The target is a cytosolic fatty-acid binding proteins domain-containing protein from Trichoplax.

Target sequence: MATFSSDNPICGKWKLDHSENFEEYLKAAGVGAIKRQLAKRTSHIEQTIKCLDGNKVAIKIWSRVLTKEDTYVIDEAIDEETLEGEKVKGTMTFDGTKLTNTMAGTKKSPAYTIRYIEGDNLVHEFHYSGTTCKRFYNRME

Starting nanobody, numbered sequentially along the chain: QVQLVESGGGLVQAGGSLRLSCAASGFTVSDQIMYWYRQAPGKEREWVAAIRKSGGSAEYADSVKGRFTISRDNAKNTVYLQMNSLKPEDTAVYYCYVFVNGEYWGQGTQVTVSA

Here is the predicted structure of the unmutated complex.
């Protein structure tokens, strides 16, 4: 089993650059048309990912319409909410290159997200009900 | 190469019990979070239970908590759902699910609970 390191390059402060398949993902997740338009128009999103002692990772996602902040202990479940407000049990795991959050309790099918580095970017994937969205972040200075 | 095969469904009277099995191949069940979902006629598929990889806990939907137990047998590479105190509203097709480089569903097994 790969060990999550406190110096992992995923950790840092990141700003959203662009997305792939975001509207289709929001449709699959059941987000209504009005909220989908608001989400599409909200282009300034920041992620702060802190590598902490004790195999912990703190993740803050900030935008002008939503702030979500959670602390995970790798391989342990936490109570969290999806971006749609569903209450779920999320478990963050690490395979040596990717952080995967697997959620128990979503309707229709499980949901999960994956974070990894690709070149100079943080890639944040969202997976639900056969639909995948990728969001690409640049490191902030 | 990943396959999930559910079995153990059937017709049972209210108050009865059934044990569902999900035989897995192409991956090791103890390395993955494993899920049971169900879909009743005319309803959306809904989550029932999940069991985390070896050493982790199980989680249950409120509607089945205390009545259903998810477990696994690593030697048989199989996940189980023990369903006790069955009610007519538990009538559904039950599906096993895993993510291993992609999503995999079993074909489902029918559970029918008569009054």

All structures and binding outcomes here are computed predictions, not measurements.

The first variant combines Tyr97Asn and Phe99Leu in the binder's CDR3, where Tyr97 rests on target Pro110 and Phe99 on target Tyr112. Predicted binding is much weaker, and no reliable complex emerges. Removing both aromatic rings may strip away too much packing, but the pair does not reveal which matters.

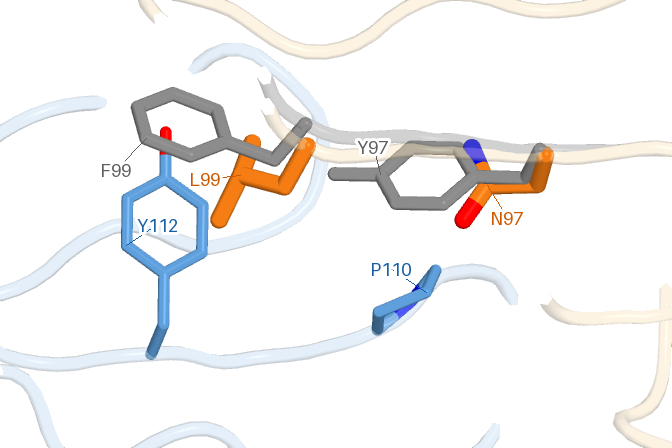
Tyr97Asn and Phe99Leu laid onto the earlier pose near target Pro110 and Tyr112, with old side chains gray, new ones orange and target residues blue. Dashes in these pictures mark polar contacts in a single prediction; only those that persist from model to model count as bonds in the text.

Ile33Leu alters a CDR1 residue that lies against target Thr102. Predicted binding is essentially unchanged, so the starting design stays. Leucine makes the same contact, probably because it matches isoleucine in size and hydrophobicity.

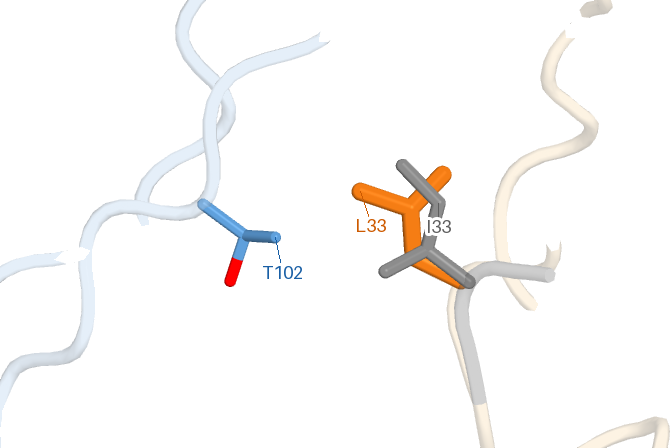
Ile33Leu beside target Thr102.

Next come Tyr35Val and Tyr97Ile. In CDR1, Tyr35 covers target Thr102, Met103, Ala104 and Pro110 and hydrogen-bonds to the Met103 backbone, while Tyr97 also meets Pro110. The pair is predicted to weaken binding greatly, leaving the binder's placement uncertain. Two shorter, beta-branched side chains may leave the proline poorly covered.

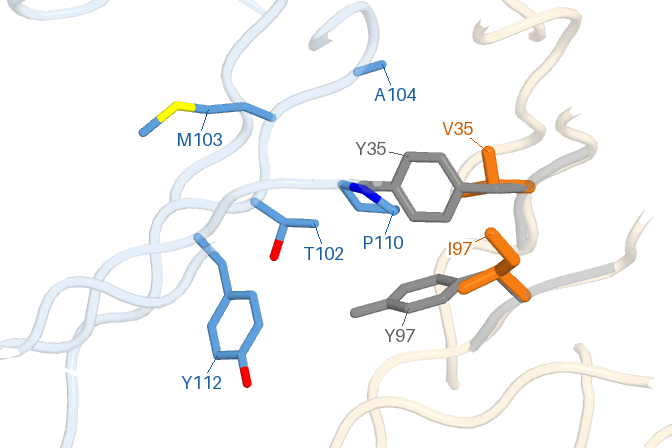
Tyr35Val and Tyr97Ile laid onto the earlier pose near target Thr102, Met103, Ala104, Pro110 and Tyr112.

Glu103Gln neutralizes a CDR3 residue that only grazes target Ser109, Pro110, Tyr112, Ser129 and Gly130. Predicted binding is far weaker, with no dependable docking. Such light contacts do not explain so large an effect.

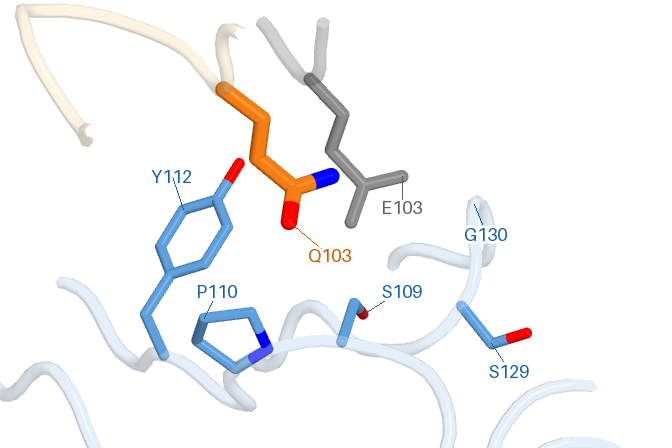
Glu103Gln near target Ser109, Pro110, Tyr112, Ser129 and Gly130.

Tyr35Val now appears alone, replacing the tyrosine that spans target Thr102 to Ala104 and Pro110. It is predicted to weaken binding sharply, and the complex cannot be modelled with confidence. Valine may be too short to reach this surface. This mutation could by itself account for the earlier result with Tyr97Ile.

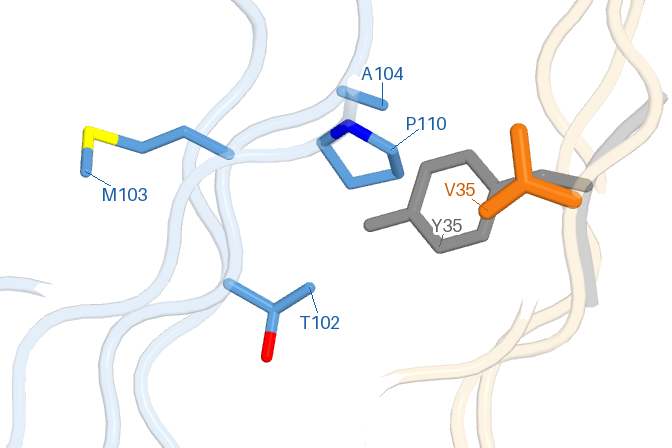
Tyr35Val near target Thr102, Met103, Ala104 and Pro110.

Tyr35Leu changes the same tyrosine and comes with Lys53Arg in CDR2, where the lysine forms a salt bridge with target Asp75. Predicted binding is stronger, and this becomes the best design so far. Leu35 gives up the hydrogen bond but still contacts Ala104 and Pro110, perhaps because it reaches farther than valine. Arg53 keeps the salt bridge and adds target Met1 and Thr93. Binder residues Ile33, Arg52 and Phe99 also pick up target Thr93, Thr91 and Ile114, respectively. Neither mutation can be credited separately.

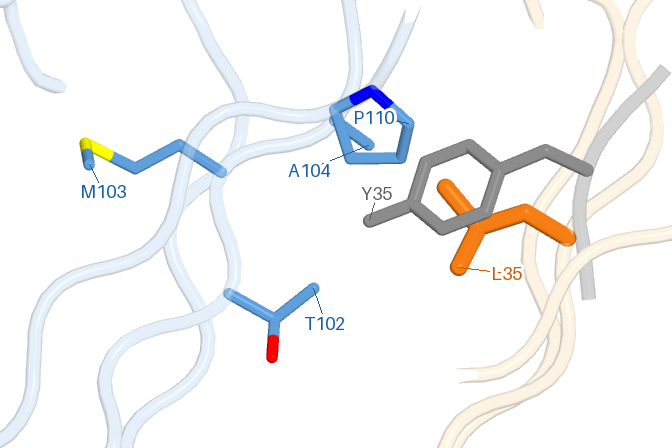
Tyr35Leu near target Thr102, Met103, Ala104 and Pro110.

On this background, Ile33Ser replaces a side chain touching target Thr91, Thr93 and Thr102. Predicted binding becomes much weaker, and no trustworthy binding mode remains. Threonines offer methyl groups as well as hydroxyls, and small, polar serine probably cannot cover them as isoleucine does.

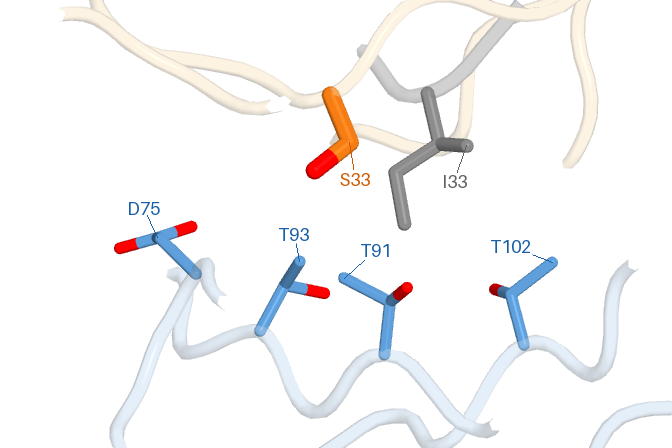
Ile33Ser near target Asp75, Thr91, Thr93 and Thr102.

Phe99Leu is tried alone, at a point where the phenylalanine contacts target Tyr112 and Ile114. It is predicted to strengthen binding and joins the best design so far. Leucine retains only the Tyr112 contact, so added contacts do not explain the gain; it may simply fit more comfortably. This casts suspicion on Tyr97Asn in the first variant, although the backgrounds differ.

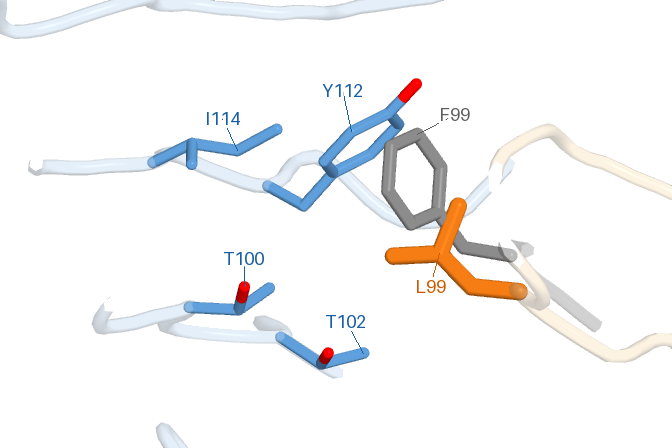
Phe99Leu near target Thr100, Thr102, Tyr112 and Ile114.

Ile33Ser is then paired with Leu99His. The isoleucine now sits on target Thr91 and Thr93, and the leucine on target Tyr112. Predicted binding is far weaker, without a credible pose. Both hydrophobic contacts receive more polar side chains, but serine was already damaging alone, so we learn little about histidine.

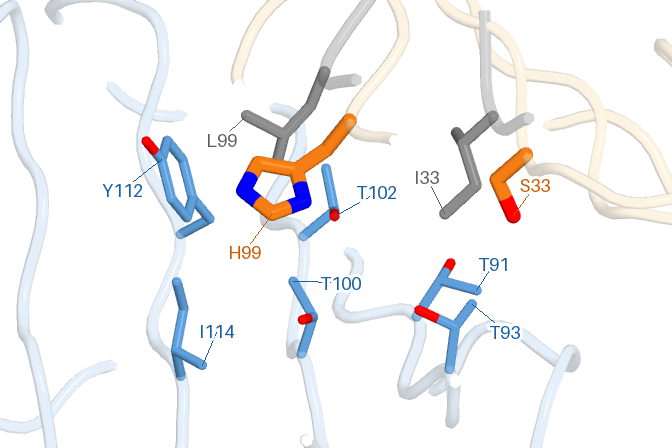
Ile33Ser and Leu99His near target Thr91, Thr93, Thr100, Thr102, Tyr112 and Ile114.

Arg52His and Arg53Ser change neighboring CDR2 residues. Arg52 hydrogen-bonds to the backbone of target Asp75 and lies against Glu76, Ala77 and Thr91, while Arg53 pairs with the Asp75 charge and touches Thr93. Together the mutations are predicted to weaken binding considerably. His52 keeps the backbone bond but loses Glu76, and Ser53 offers Asp75 only a hydrogen bond. Despite some new contacts elsewhere, binder Leu35 leaves target Ala104 and Pro110, and binder Tyr37 loses its bond to target Thr106. Losing the salt bridge may let the interface shift.

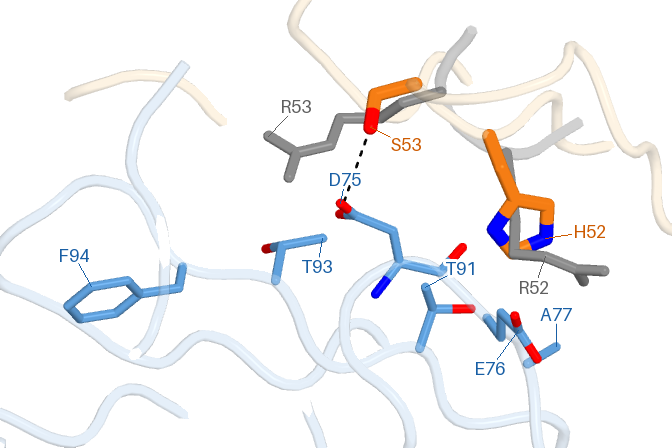
Arg52His and Arg53Ser near target Asp75, Glu76, Ala77, Thr91, Thr93 and Phe94.

Another variant joins Ile33Tyr, at the contact with target Thr91 and Thr93, to Glu59Lys in CDR2. Glu59 touches target Ala77 and forms a salt bridge with Lys89. The result is much weaker predicted binding. Tyr33 hydrogen-bonds to Thr91 and trades Thr93 for Thr102, Lys59 keeps only Ala77, and binder Tyr37 loses its bond to target Ser109. Replacing attraction to Lys89 with a like charge is a plausible cause, though the bulky tyrosine may contribute.

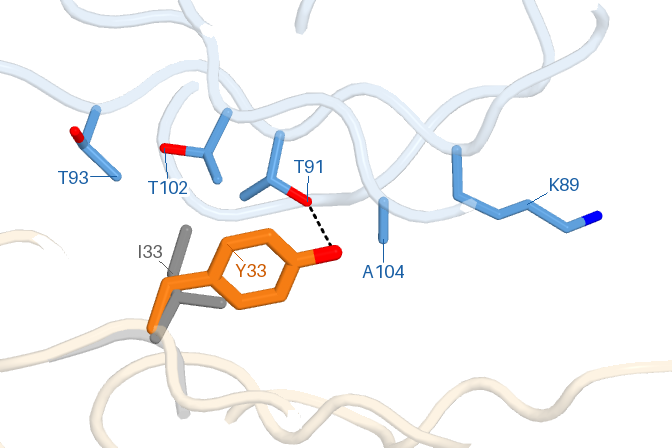
Ile33Tyr near target Lys89, Thr91, Thr93, Thr102 and Ala104.

Ile33Thr and Arg53Asn alter the two residues that share target Thr93, with Ile33 also touching Thr91 and Arg53 bridging to Asp75. Predicted binding is far weaker, and the binder finds no well-defined position. Threonine offers less hydrophobic surface, and asparagine is short and uncharged, so either could be responsible.

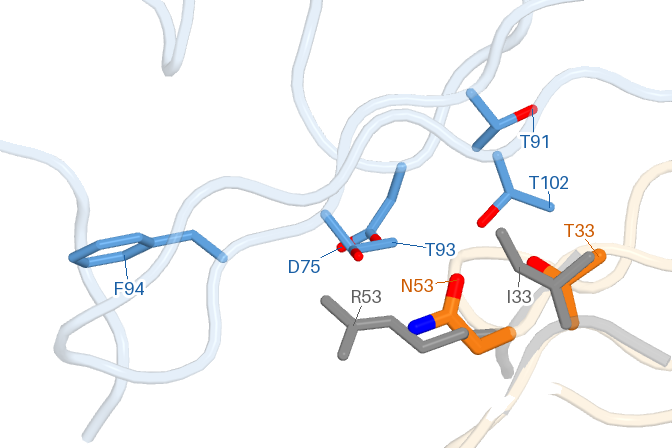
Ile33Thr and Arg53Asn laid onto the earlier pose near target Asp75, Thr91, Thr93, Phe94 and Thr102.

Arg53Gln changes the partner of target Asp75 again, this time alongside Tyr97Phe over target Pro110. This combination is predicted to weaken binding severely, and its docking is unreliable. Phenylalanine keeps the ring but lacks the hydroxyl, while glutamine cannot form a salt bridge. The lost charge is a reasonable suspect, although neither mutation is isolated.

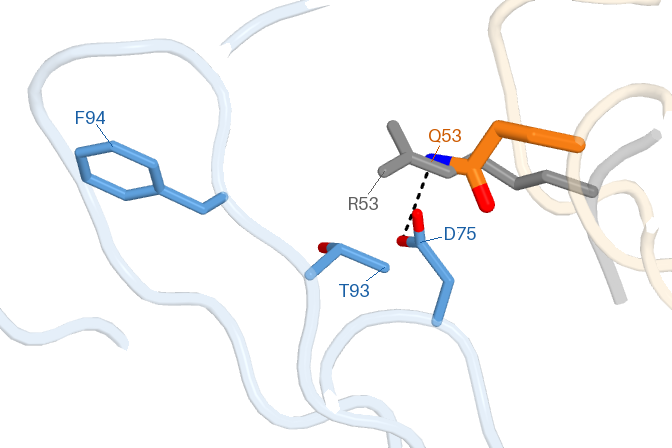
Arg53Gln near target Asp75, Thr93 and Phe94.

Arg52Leu replaces the arginine that bonds to the target Asp75 backbone and rests on Glu76, Ala77 and Thr91. Predicted binding is stronger, making this the best design so far. Leucine loses the hydrogen bond but preserves the packing. The site seems to value nonpolar contact, which leucine can supply without the cost of partly burying a charge.

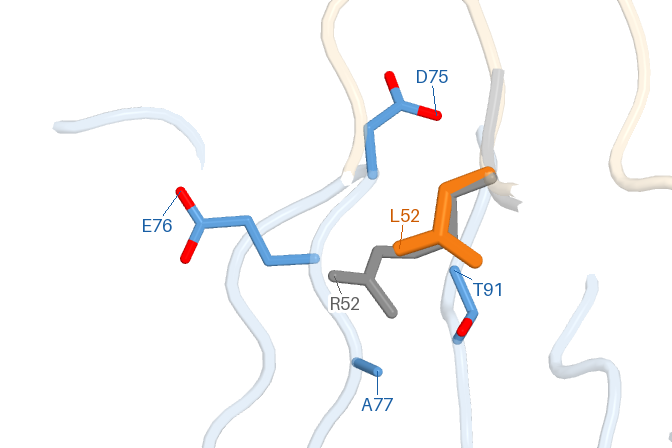
Arg52Leu near target Asp75, Glu76, Ala77 and Thr91.

Ile33Phe and Leu52Ile follow. Both original residues touch target Thr91, with Ile33 also reaching Thr93 and Leu52 reaching Glu76 and Ala77. The pair is predicted to weaken binding greatly. Phe33 keeps both threonines, but Ile52 contacts Asp75 and Glu76 and loses Ala77 and Thr91. Isoleucine's earlier branching may fit poorly, or the larger ring at 33 may displace it.

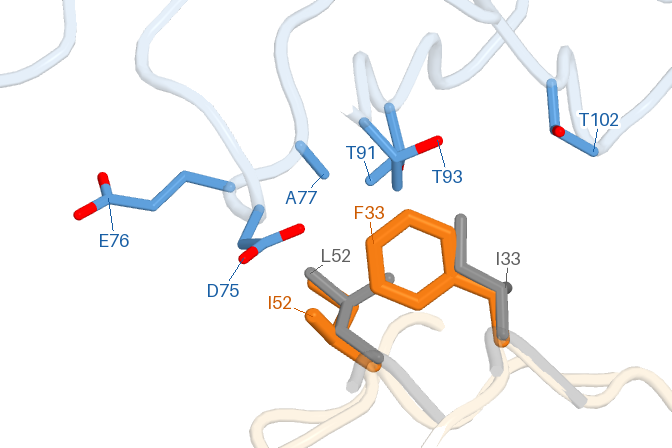
Ile33Phe and Leu52Ile near target Asp75, Glu76, Ala77, Thr91, Thr93 and Thr102.

Tyr97Arg puts a positive charge in place of the ring on target Pro110. Predicted binding is much weaker, and no convincing complex forms. Aromatic rings pack well against proline, and a flexible, charged side chain is probably a poor substitute.

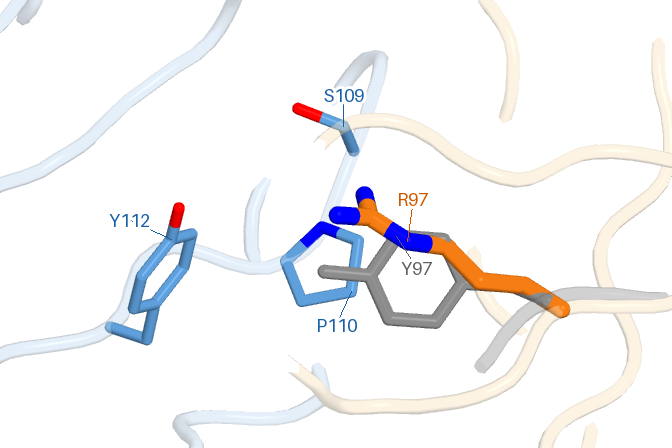
Tyr97Arg laid onto the earlier pose near target Ser109, Pro110 and Tyr112.

The best design overall carries Tyr35Leu, Arg52Leu, Lys53Arg and Phe99Leu. Its predicted binding is far stronger than the starting design's, and its interface is modelled with confidence.

Final sequence: QVQLVESGGGLVQAGGSLRLSCAASGFTVSDQIMLWYRQAPGKEREWVAAILRSGGSAEYADSVKGRFTISRDNAKNTVYLQMNSLKPEDTAVYYCYVLVNGEYWGQGTQVTVSA

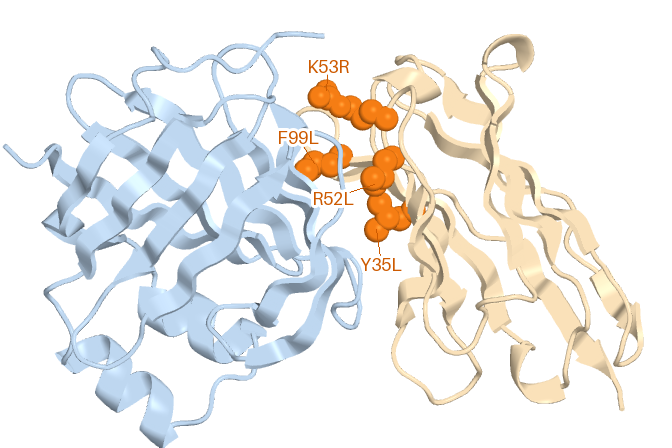
The final complex, with the target pale blue, the binder pale orange and side chains that differ from the start as orange spheres.

Against this target, the predictions favor medium-sized hydrophobic side chains at several binder positions: isoleucine at 33 on the target's strand threonines, leucine at 35 on Ala104 and Pro110, leucine at 52 on Glu76, Ala77 and Thr91, and leucine at 99 on Tyr112. Leucine also serves at 33 in the starting design.

They also favor keeping binder Tyr97 on target Pro110, binder Glu103 near target Tyr112, and two salt bridges, from binder Arg53 to target Asp75 and from binder Glu59 to target Lys89. The evidence for those bridges comes only from paired mutations. Framework residues Tyr37, Glu44, Arg45, Trp47 and Trp105 hold the target's stretch from Ala104 to Pro110 through packing, hydrogen bonds to its backbone and a salt bridge to Lys108, although none was mutated.

The clearest choices to avoid, each predicted to weaken binding greatly on its own, are serine at 33, valine at 35, arginine at 97 and glutamine at 103. Combinations that put an aromatic ring at 33, remove the charge at 53 or reverse it at 59 are disfavored as well.